# Fitting a minibinder to a helix and a strand edge

An exposed helix and the edge of a β-sheet make different chemical demands. The helix offers side chains to be covered, while the strand offers backbone groups that need hydrogen-bond partners at the proper distance and angle. This site on a putative pterin-4-alpha-carbinolamine dehydratase from Roseiflexus sp. presents both, side by side.

Target sequence: MATRLSDAEIEERLGDLTGWTRQGNEIRKTFQLPSFPSAIAFVVNVAFLAEAAGHHPDIDIRWRKVTLSLTTHDAGGLTQKDFDLATQIDEIM

Starting binder, 93 residues: DQRKLRKKYQRIMEEFIEAAIKFKRAESSGDEEQARREAPTLKRLKKKLEKLEKKFSERTSTGAKKIFDIVYELVDAAAEKDGEDAHIKIRLN

Folding the sequences together gives this model.
């Protein structure tokens, strides 16, 4: 079971990421792709990463903009799993 | 390496989605000749994607099937609406 991170730990990990912001118990980032097909292809890649990690984001697609939200429901907040997956997602681009 | 493989997958998936949207729009408007022109491209690209997917994961047929189901749902949504107004939410958790 993953351990819920403290506010200080969350701030530290956010400092290592680019473009991810905190909303309560979640972190979010909006990716703007060159086209709708690119946005969908990106979502498919995210889905493959999520399956491999056993940890899944919420995905919101608005034309070329993909917003990903990460949280760990079992922990009631953010854990290292959320930040590890965010790092892997950033590496797609 | 996995990063190069994912970038290749990204490009081919984008191409597939473009062709799929054209196909679905042609079907919806009754343009059977345009739909028939897109079908060979879709078959070719799907085969390429299936080969690449085997390299990503030991894969389960279940995971791969779920991914393509999501892709087709997104393509259907894009084909039925003005692409710029498309808004799709996915919860994968």
């Amino acid at each position: 079971m993953a351990t819920r991170l403290s506010d200080a730990e969350i701030e530290e990990r956010l400092g290592d990421l680019t473009g991810w912001t905190r909303q309560g118990n979640e972190i979010r980032k909006t990716f703007q792709l060159p086209s709708f097909p690119s946005a969908i292809a990106f979502v498919v890649n995210v889905a493959f990463l999520a399956e491999a990690a056993g940890h899944h984001p919420d995905i919101d697609i608005r034309w070329r903009k993909v917003t990903l939200s990460l949280t760990t429901h079992d922990a009631g907040g953010l854990t290292q799993k959320d930040f590890d997956l965010a790092t892997q997602i950033d590496e797609i681009m | 390496d996995q990063r190069k493989l994912r970038k290749k997958y990204q490009r081919i998936m984008e191409e597939f989605i473009e062709a799929a949207i054209k196909f679905k729009r042609a079907e919806s408007s009754g343009d059977e000749e345009q739909a028939r022109r897109e079908a060979p491209t879709l078959k070719r690209l799907k085969k390429k994607l299936e080969k690449l997917e085997k390299k990503f994961s030991e894969r389960t047929s279940t995971g791969a099937k779920k991914i393509f189901d999501i892709v087709y749902e997104l393509v259907d949504a894009a084909a039925e609406k003005d692409g710029e107004d498309a808004h799709i939410k996915i919860r994968l958790n």

The binder's first and third helices lie against the target helix that runs from F36 to E51, and its short strand pairs with target residues I59 to W63. Every structure and every shift in binding described here comes from computation, not experiment. Each round modifies the template, the best design so far. Residues belong to the binder unless assigned to the target.

## The helical face and the strand beside it

Round 1 makes the changes R6W, Y9L, E14L and I88N. In the template, R6 touches target L49, Y9 covers target V44 and F48, E14 hydrogen-bonds to target S35 and S38, and the I88 backbone pairs with target I61. Predicted affinity falls, and no reliable binding arrangement emerges. Both halves of the interface are altered, so the cause cannot be localized.

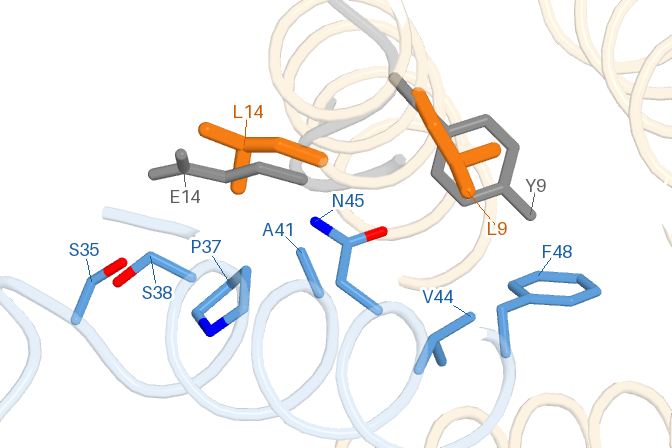
E14L and Y9L near target S35, S38, V44 and F48, with old side chains in gray, new ones in orange and target residues in blue. Throughout, dashed lines are the polar contacts of just the one model drawn; the text counts only contacts that most of the models share.

Round 2 combines R6A, Q10E, A78V and I88Y. Besides revisiting positions 6 and 88, it replaces a glutamine that hydrogen-bonds to target N45 and the S38 backbone, and an alanine resting on target F36. The variant scores below the template, and its placement is uncertain. Glutamate lacks glutamine's hydrogen-bond donor, which may contribute.

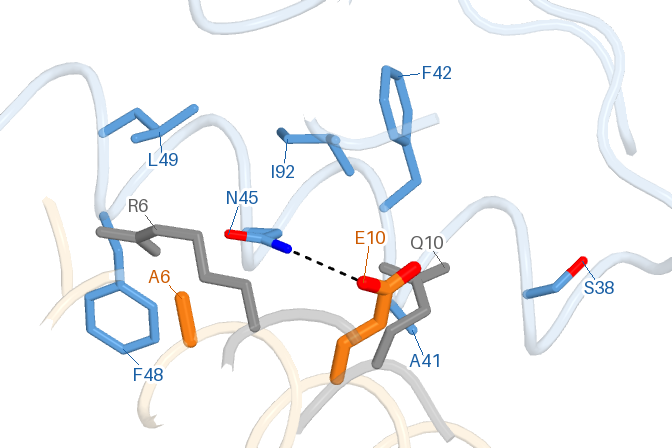
Q10E and R6A beside target S38, A41, N45 and L49.

Round 3 tries I21E, E53F, I67N and I90V. I21 grazes target F36, E53 touches target F48, I67 sits among target V44, A47 and F48, and I90 pairs with the backbone of target I59. The set is predicted to be harmful, leaving no trustworthy model of the complex. A polar asparagine in that nonpolar patch is one plausible cause.

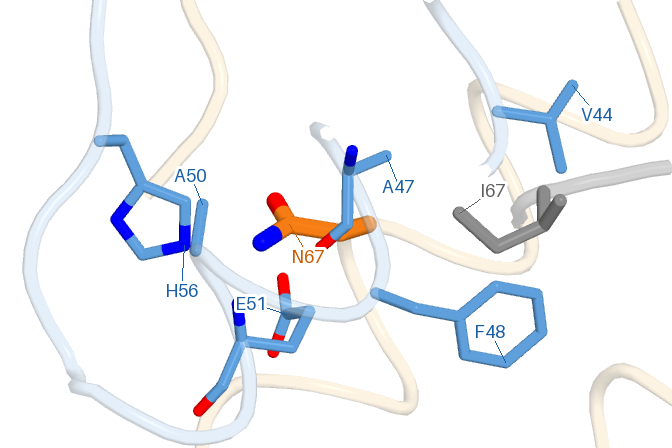
I67N, laid onto the template's pose, with target V44, A47 and F48.

Round 4 changes a single residue, A86V, where alanine touches target F36 and shares a backbone hydrogen bond with target W63. Predicted affinity is about the same, so the template stays. Valine preserves both interactions, although nearby E84 leaves target W63. There appears to be room here for a small branched side chain.

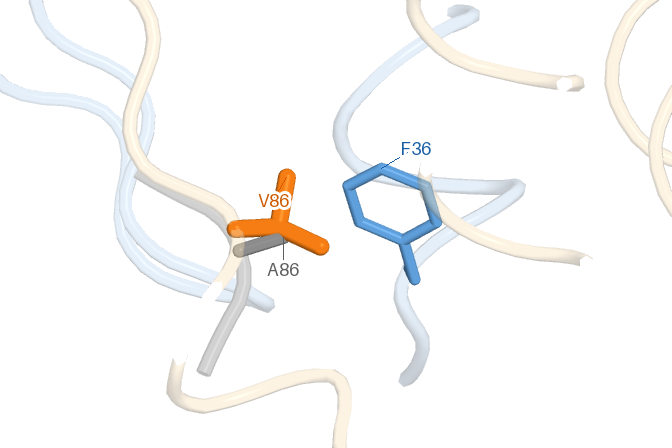
A86V next to target F36.

Round 5 introduces Q10I, I17D, E18P and L74M. Q10 bonds to target S38 and N45, I17 and E18 meet target P37, and L74 bridges target I40 and I61. This variant is inferior by the score and cannot be placed with confidence. Likely liabilities include a buried charge at position 17 and a proline, which interrupts helical hydrogen bonding, at position 18.

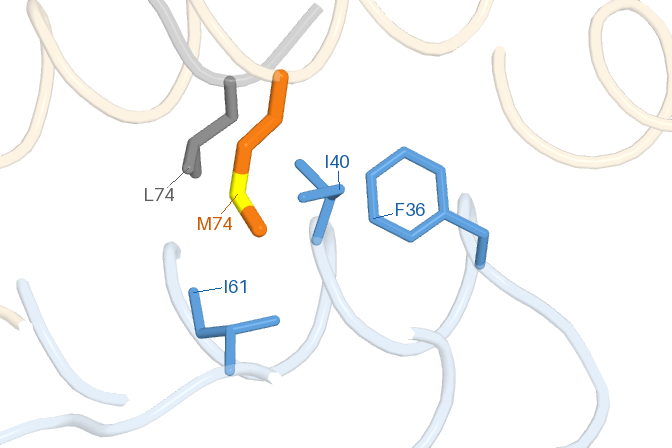
L74M among target F36, I40 and I61.

## The rim of the site and the binder's tail

Round 6 applies G63M, G83E and R91K, still to the starting design. G63 has no lasting contact, G83 only brushes target W63, and R91 forms a salt bridge with target D58. Predicted affinity rises sharply, and the variant becomes the template. M63 reaches target A47 and E51, E83 lies against target W63, and K91 touches target D58 without the salt bridge. Elsewhere, R6 gains a hydrogen bond to target N45, while Q10 and E14 lose theirs to the target's serines. Replacing glycines probably covers more surface and may steady the third helix, but no change is tested alone.

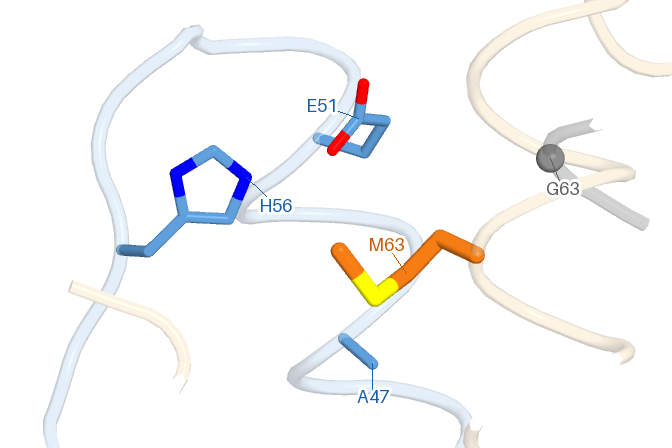
G63M with target A47, E51 and H56.

Round 7 brings E14D, E18S, A86V and I90L. Both glutamates rest on target P37, while A86 and I90 bond to the backbone of target W63 and I59, respectively. The result scores far below the template. D14 gains a hydrogen bond to target S38, and L90 adds packing on target I59 and I61. However, S18 scarcely reaches target P37, V86 loses its backbone bond, and R6 releases target N45 and F48. The shorter helix side chains may seat the binder less well.

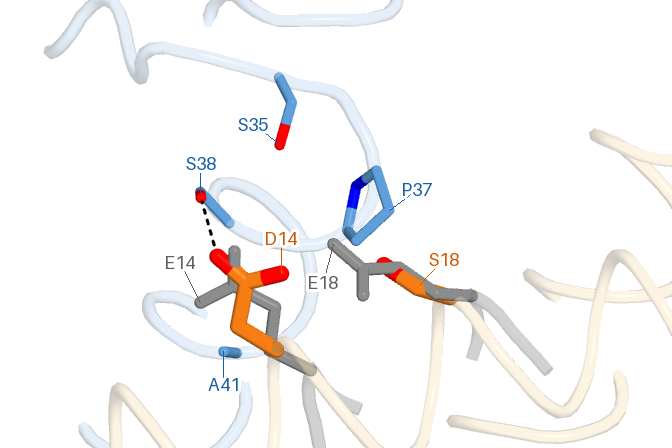
E14D and E18S near target S35, P37 and S38.

Round 8 tests R3E, D85L and L92I. R3 forms a salt bridge with target E91, D85 has no regular partner, and L92 nestles against target A47, H56 and I59. Predicted affinity falls. The charge reversal removes the salt bridge, L85 adds no contact, and the new isoleucine retains only target H56. Either loss could account for the decline.

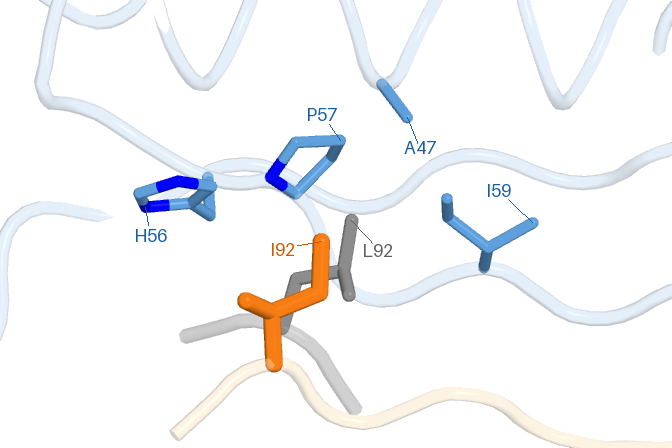
L92I with target A47, H56, P57 and I59.

Round 9 consists of E38L, T60S, I90L and K91R. E38 is off the interface, T60 touches target F48, I90 pairs with target I59, and K91 leans on target D58. Together they are predicted to be very harmful. L90 keeps the backbone bond, but S60 loses its contact and R91 hardly meets target D58. Threonine's extra methyl group may matter, and I90L, shared with round 7, is also suspect.

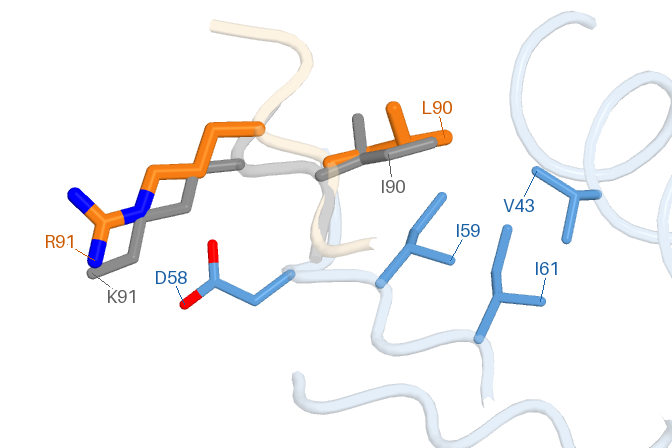
I90L and K91R along target D58, I59 and I61.

Round 10 makes I88M, K91R and N93T. I88 both pairs with and packs against target I61, K91 touches target D58, and N93 skims target H56. The variant scores below the template. R91 forms a salt bridge with target D58 and T93 settles on target H56, but M88 keeps only its backbone bond, and R6 loses its hydrogen bond to target N45. The gains at the tail seem not to repay these losses.

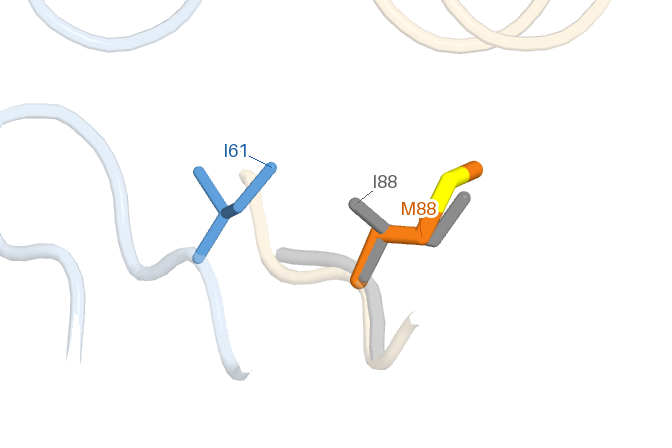
I88M opposite target I61.

## Around target F48

Round 11 joins Y9R with D82E and E83D. Y9 covers target V44 and F48, D82 makes no sustained contact, and E83 lies on target W63. Predicted affinity falls steeply, with no dependable bound structure to inspect. Exchanging an aromatic ring for a charge over nonpolar surface is the likeliest explanation, although shortening residue 83 could add to it.

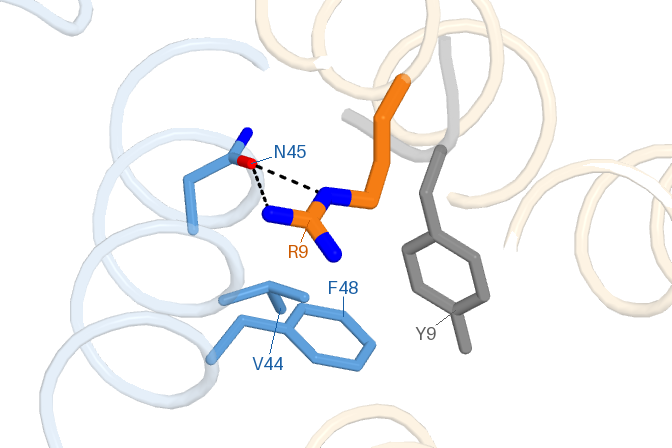
Y9R near target V44, N45 and F48.

Round 12 substitutes Q10F, E14W and F56V. Q10 fits against target A41 and F42 and hydrogen-bonds to target N45, E14 touches target P37 and S38, and F56 meets target F48. The variant is far inferior by the score, and its position on the target is unresolved. The large rings may not fit between closely packed helices, and phenylalanine cannot replace glutamine's hydrogen bond.

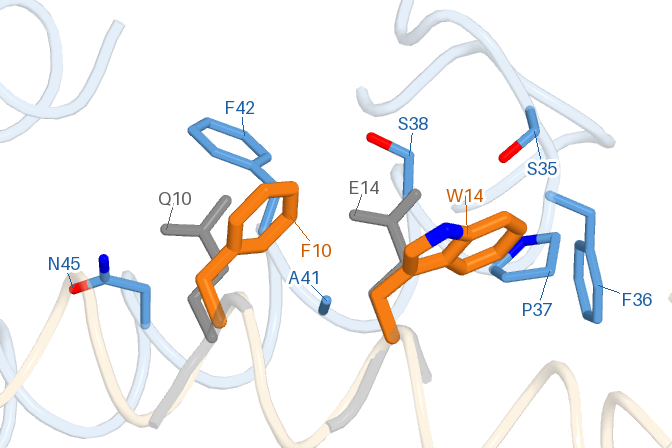
Q10F and E14W, laid onto the template's pose, with target P37, S38, A41, F42 and N45.

## The strand pairing and the neighbouring helices

Round 13 tests I88V alone, trimming a methyl group from the residue that pairs with and packs against target I61. Predicted affinity rises greatly, and V88 enters the template. Valine keeps both interactions, while L92 trades its packing on target A47 and I59 for a backbone hydrogen bond with target D58. The local contacts do not explain so large a gain. Perhaps a smaller side chain that is still β-branched, and thus suited to a strand, lets the backbones align more comfortably.

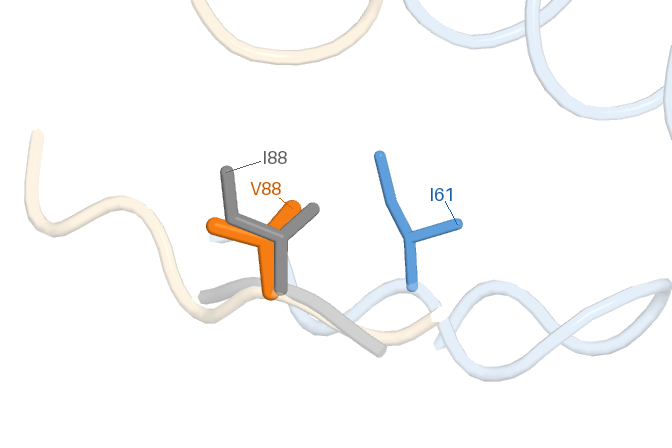
I88V opposite target I61.

Round 14 reverses a charge with E84K, at a loop position that has no persistent target contact. The change is predicted to be harmless but brings no clear gain, and it is not kept. Lysine finds no partner either, which suggests that charge here matters little.

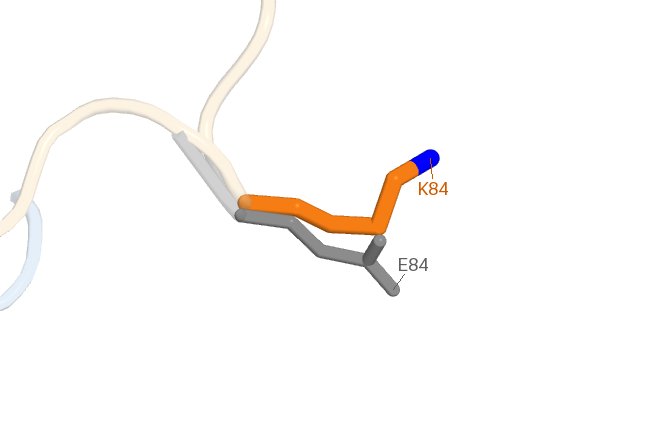
E84K, with no target residue near enough to be drawn.

Round 15 examines I67M, where isoleucine touches target A47. The variant scores about level with the template, which is retained. Methionine reaches target V44 as well as A47, but gains elsewhere come with losses, including the salt bridge from R3 to target E91. The position apparently accepts either nonpolar side chain.

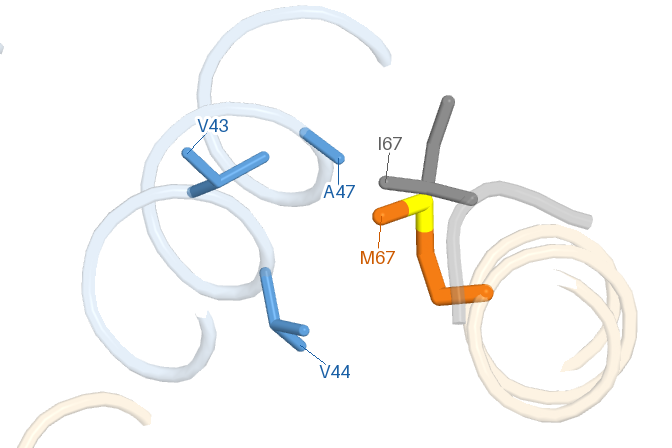
I67M beside target V43, V44 and A47.

Round 16 combines E14D, I17V and E84K. E14 rests on target P37 and S38, I17 spans target F36, P37 and I40, and E84 is free. Predicted affinity falls a long way. D14 hydrogen-bonds to target S38, V17 loses target F36, and K84 just brushes target W63. As in round 7, R6 loses its usual hold on target N45 and F48. Since E84K alone is neutral, suspicion rests on the first helix, where the shorter aspartate may pull the binder out of position.

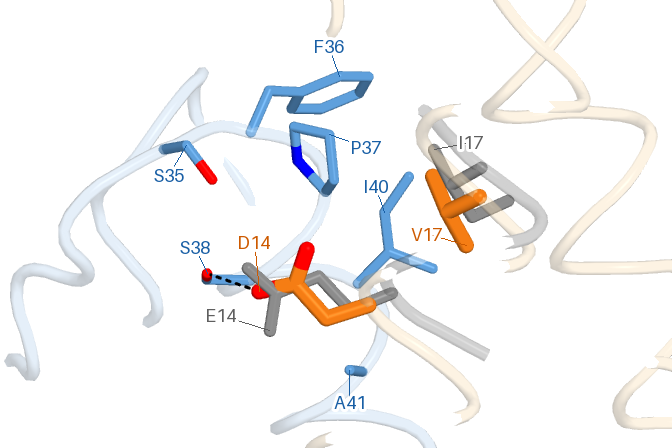
E14D and I17V with target F36, P37, S38 and I40.

Round 17 groups I17V with E53R, K65I and A86V. I17 spans the same patch as before, E53 and K65 have no stable target contact, and A86 touches target W63 and bonds to its backbone. The variant scores above the template and replaces it. V17 again holds target P37 and I40, and V86 gives up the backbone bond while packing against target F36 and W63. R53 and I65 remain off the interface, but M63 gains target A47 and F48, and I67 gains target V44. Better nonpolar coverage may explain the gain, though no single change can claim it. That I17V is tolerated here points to E14D as the likelier problem in round 16.

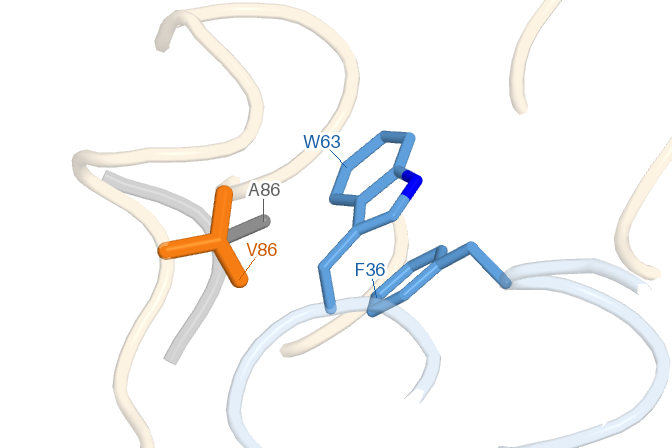
A86V with target F36 and W63.

## The whole interface

The best design by prediction comes from round 17. It carries I17V, E53R, G63M, K65I, G83E, A86V, I88V and R91K, and its predicted affinity is far above that of the starting binder.

Final sequence: DQRKLRKKYQRIMEEFVEAAIKFKRAESSGDEEQARREAPTLKRLKKKLEKLRKKFSERTSTMAIKIFDIVYELVDAAAEKDEEDVHVKIKLN

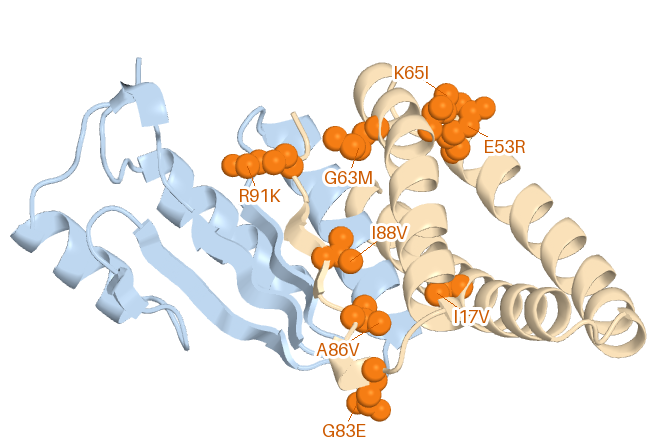
The final complex, with the target in pale blue, the binder in pale orange and side chains that differ from the start as orange spheres.

Along the target helix, the predictions favor broad, mostly nonpolar coverage. Y9, M13, F56, T60, M63 and I67 surround target V44, A47 and F48, while V17, I21, L74, A78 and V86 cover the region of target F36 and I40. Polar side chains complete this face: R6 and Q10 hydrogen-bond to target N45, R59 forms a salt bridge with target E51, and glutamates 14 and 18 rest on target P37.

Along the target strand, they favor backbone pairing through β-branched residues, isoleucine at position 90 and especially valine at 88, the only change predicted to help on its own. E83 against target W63, K91 beside target D58 and L92 against target H56 and I59 flank that pairing.

The warnings are less certain because they come from combined changes. The predictions disfavor charged or strongly polar replacements at positions 9, 17 and 67, bulky rings at 10 and 14, aspartate at 14, proline within the first helix, leucine at 90, and larger or polar residues at 88.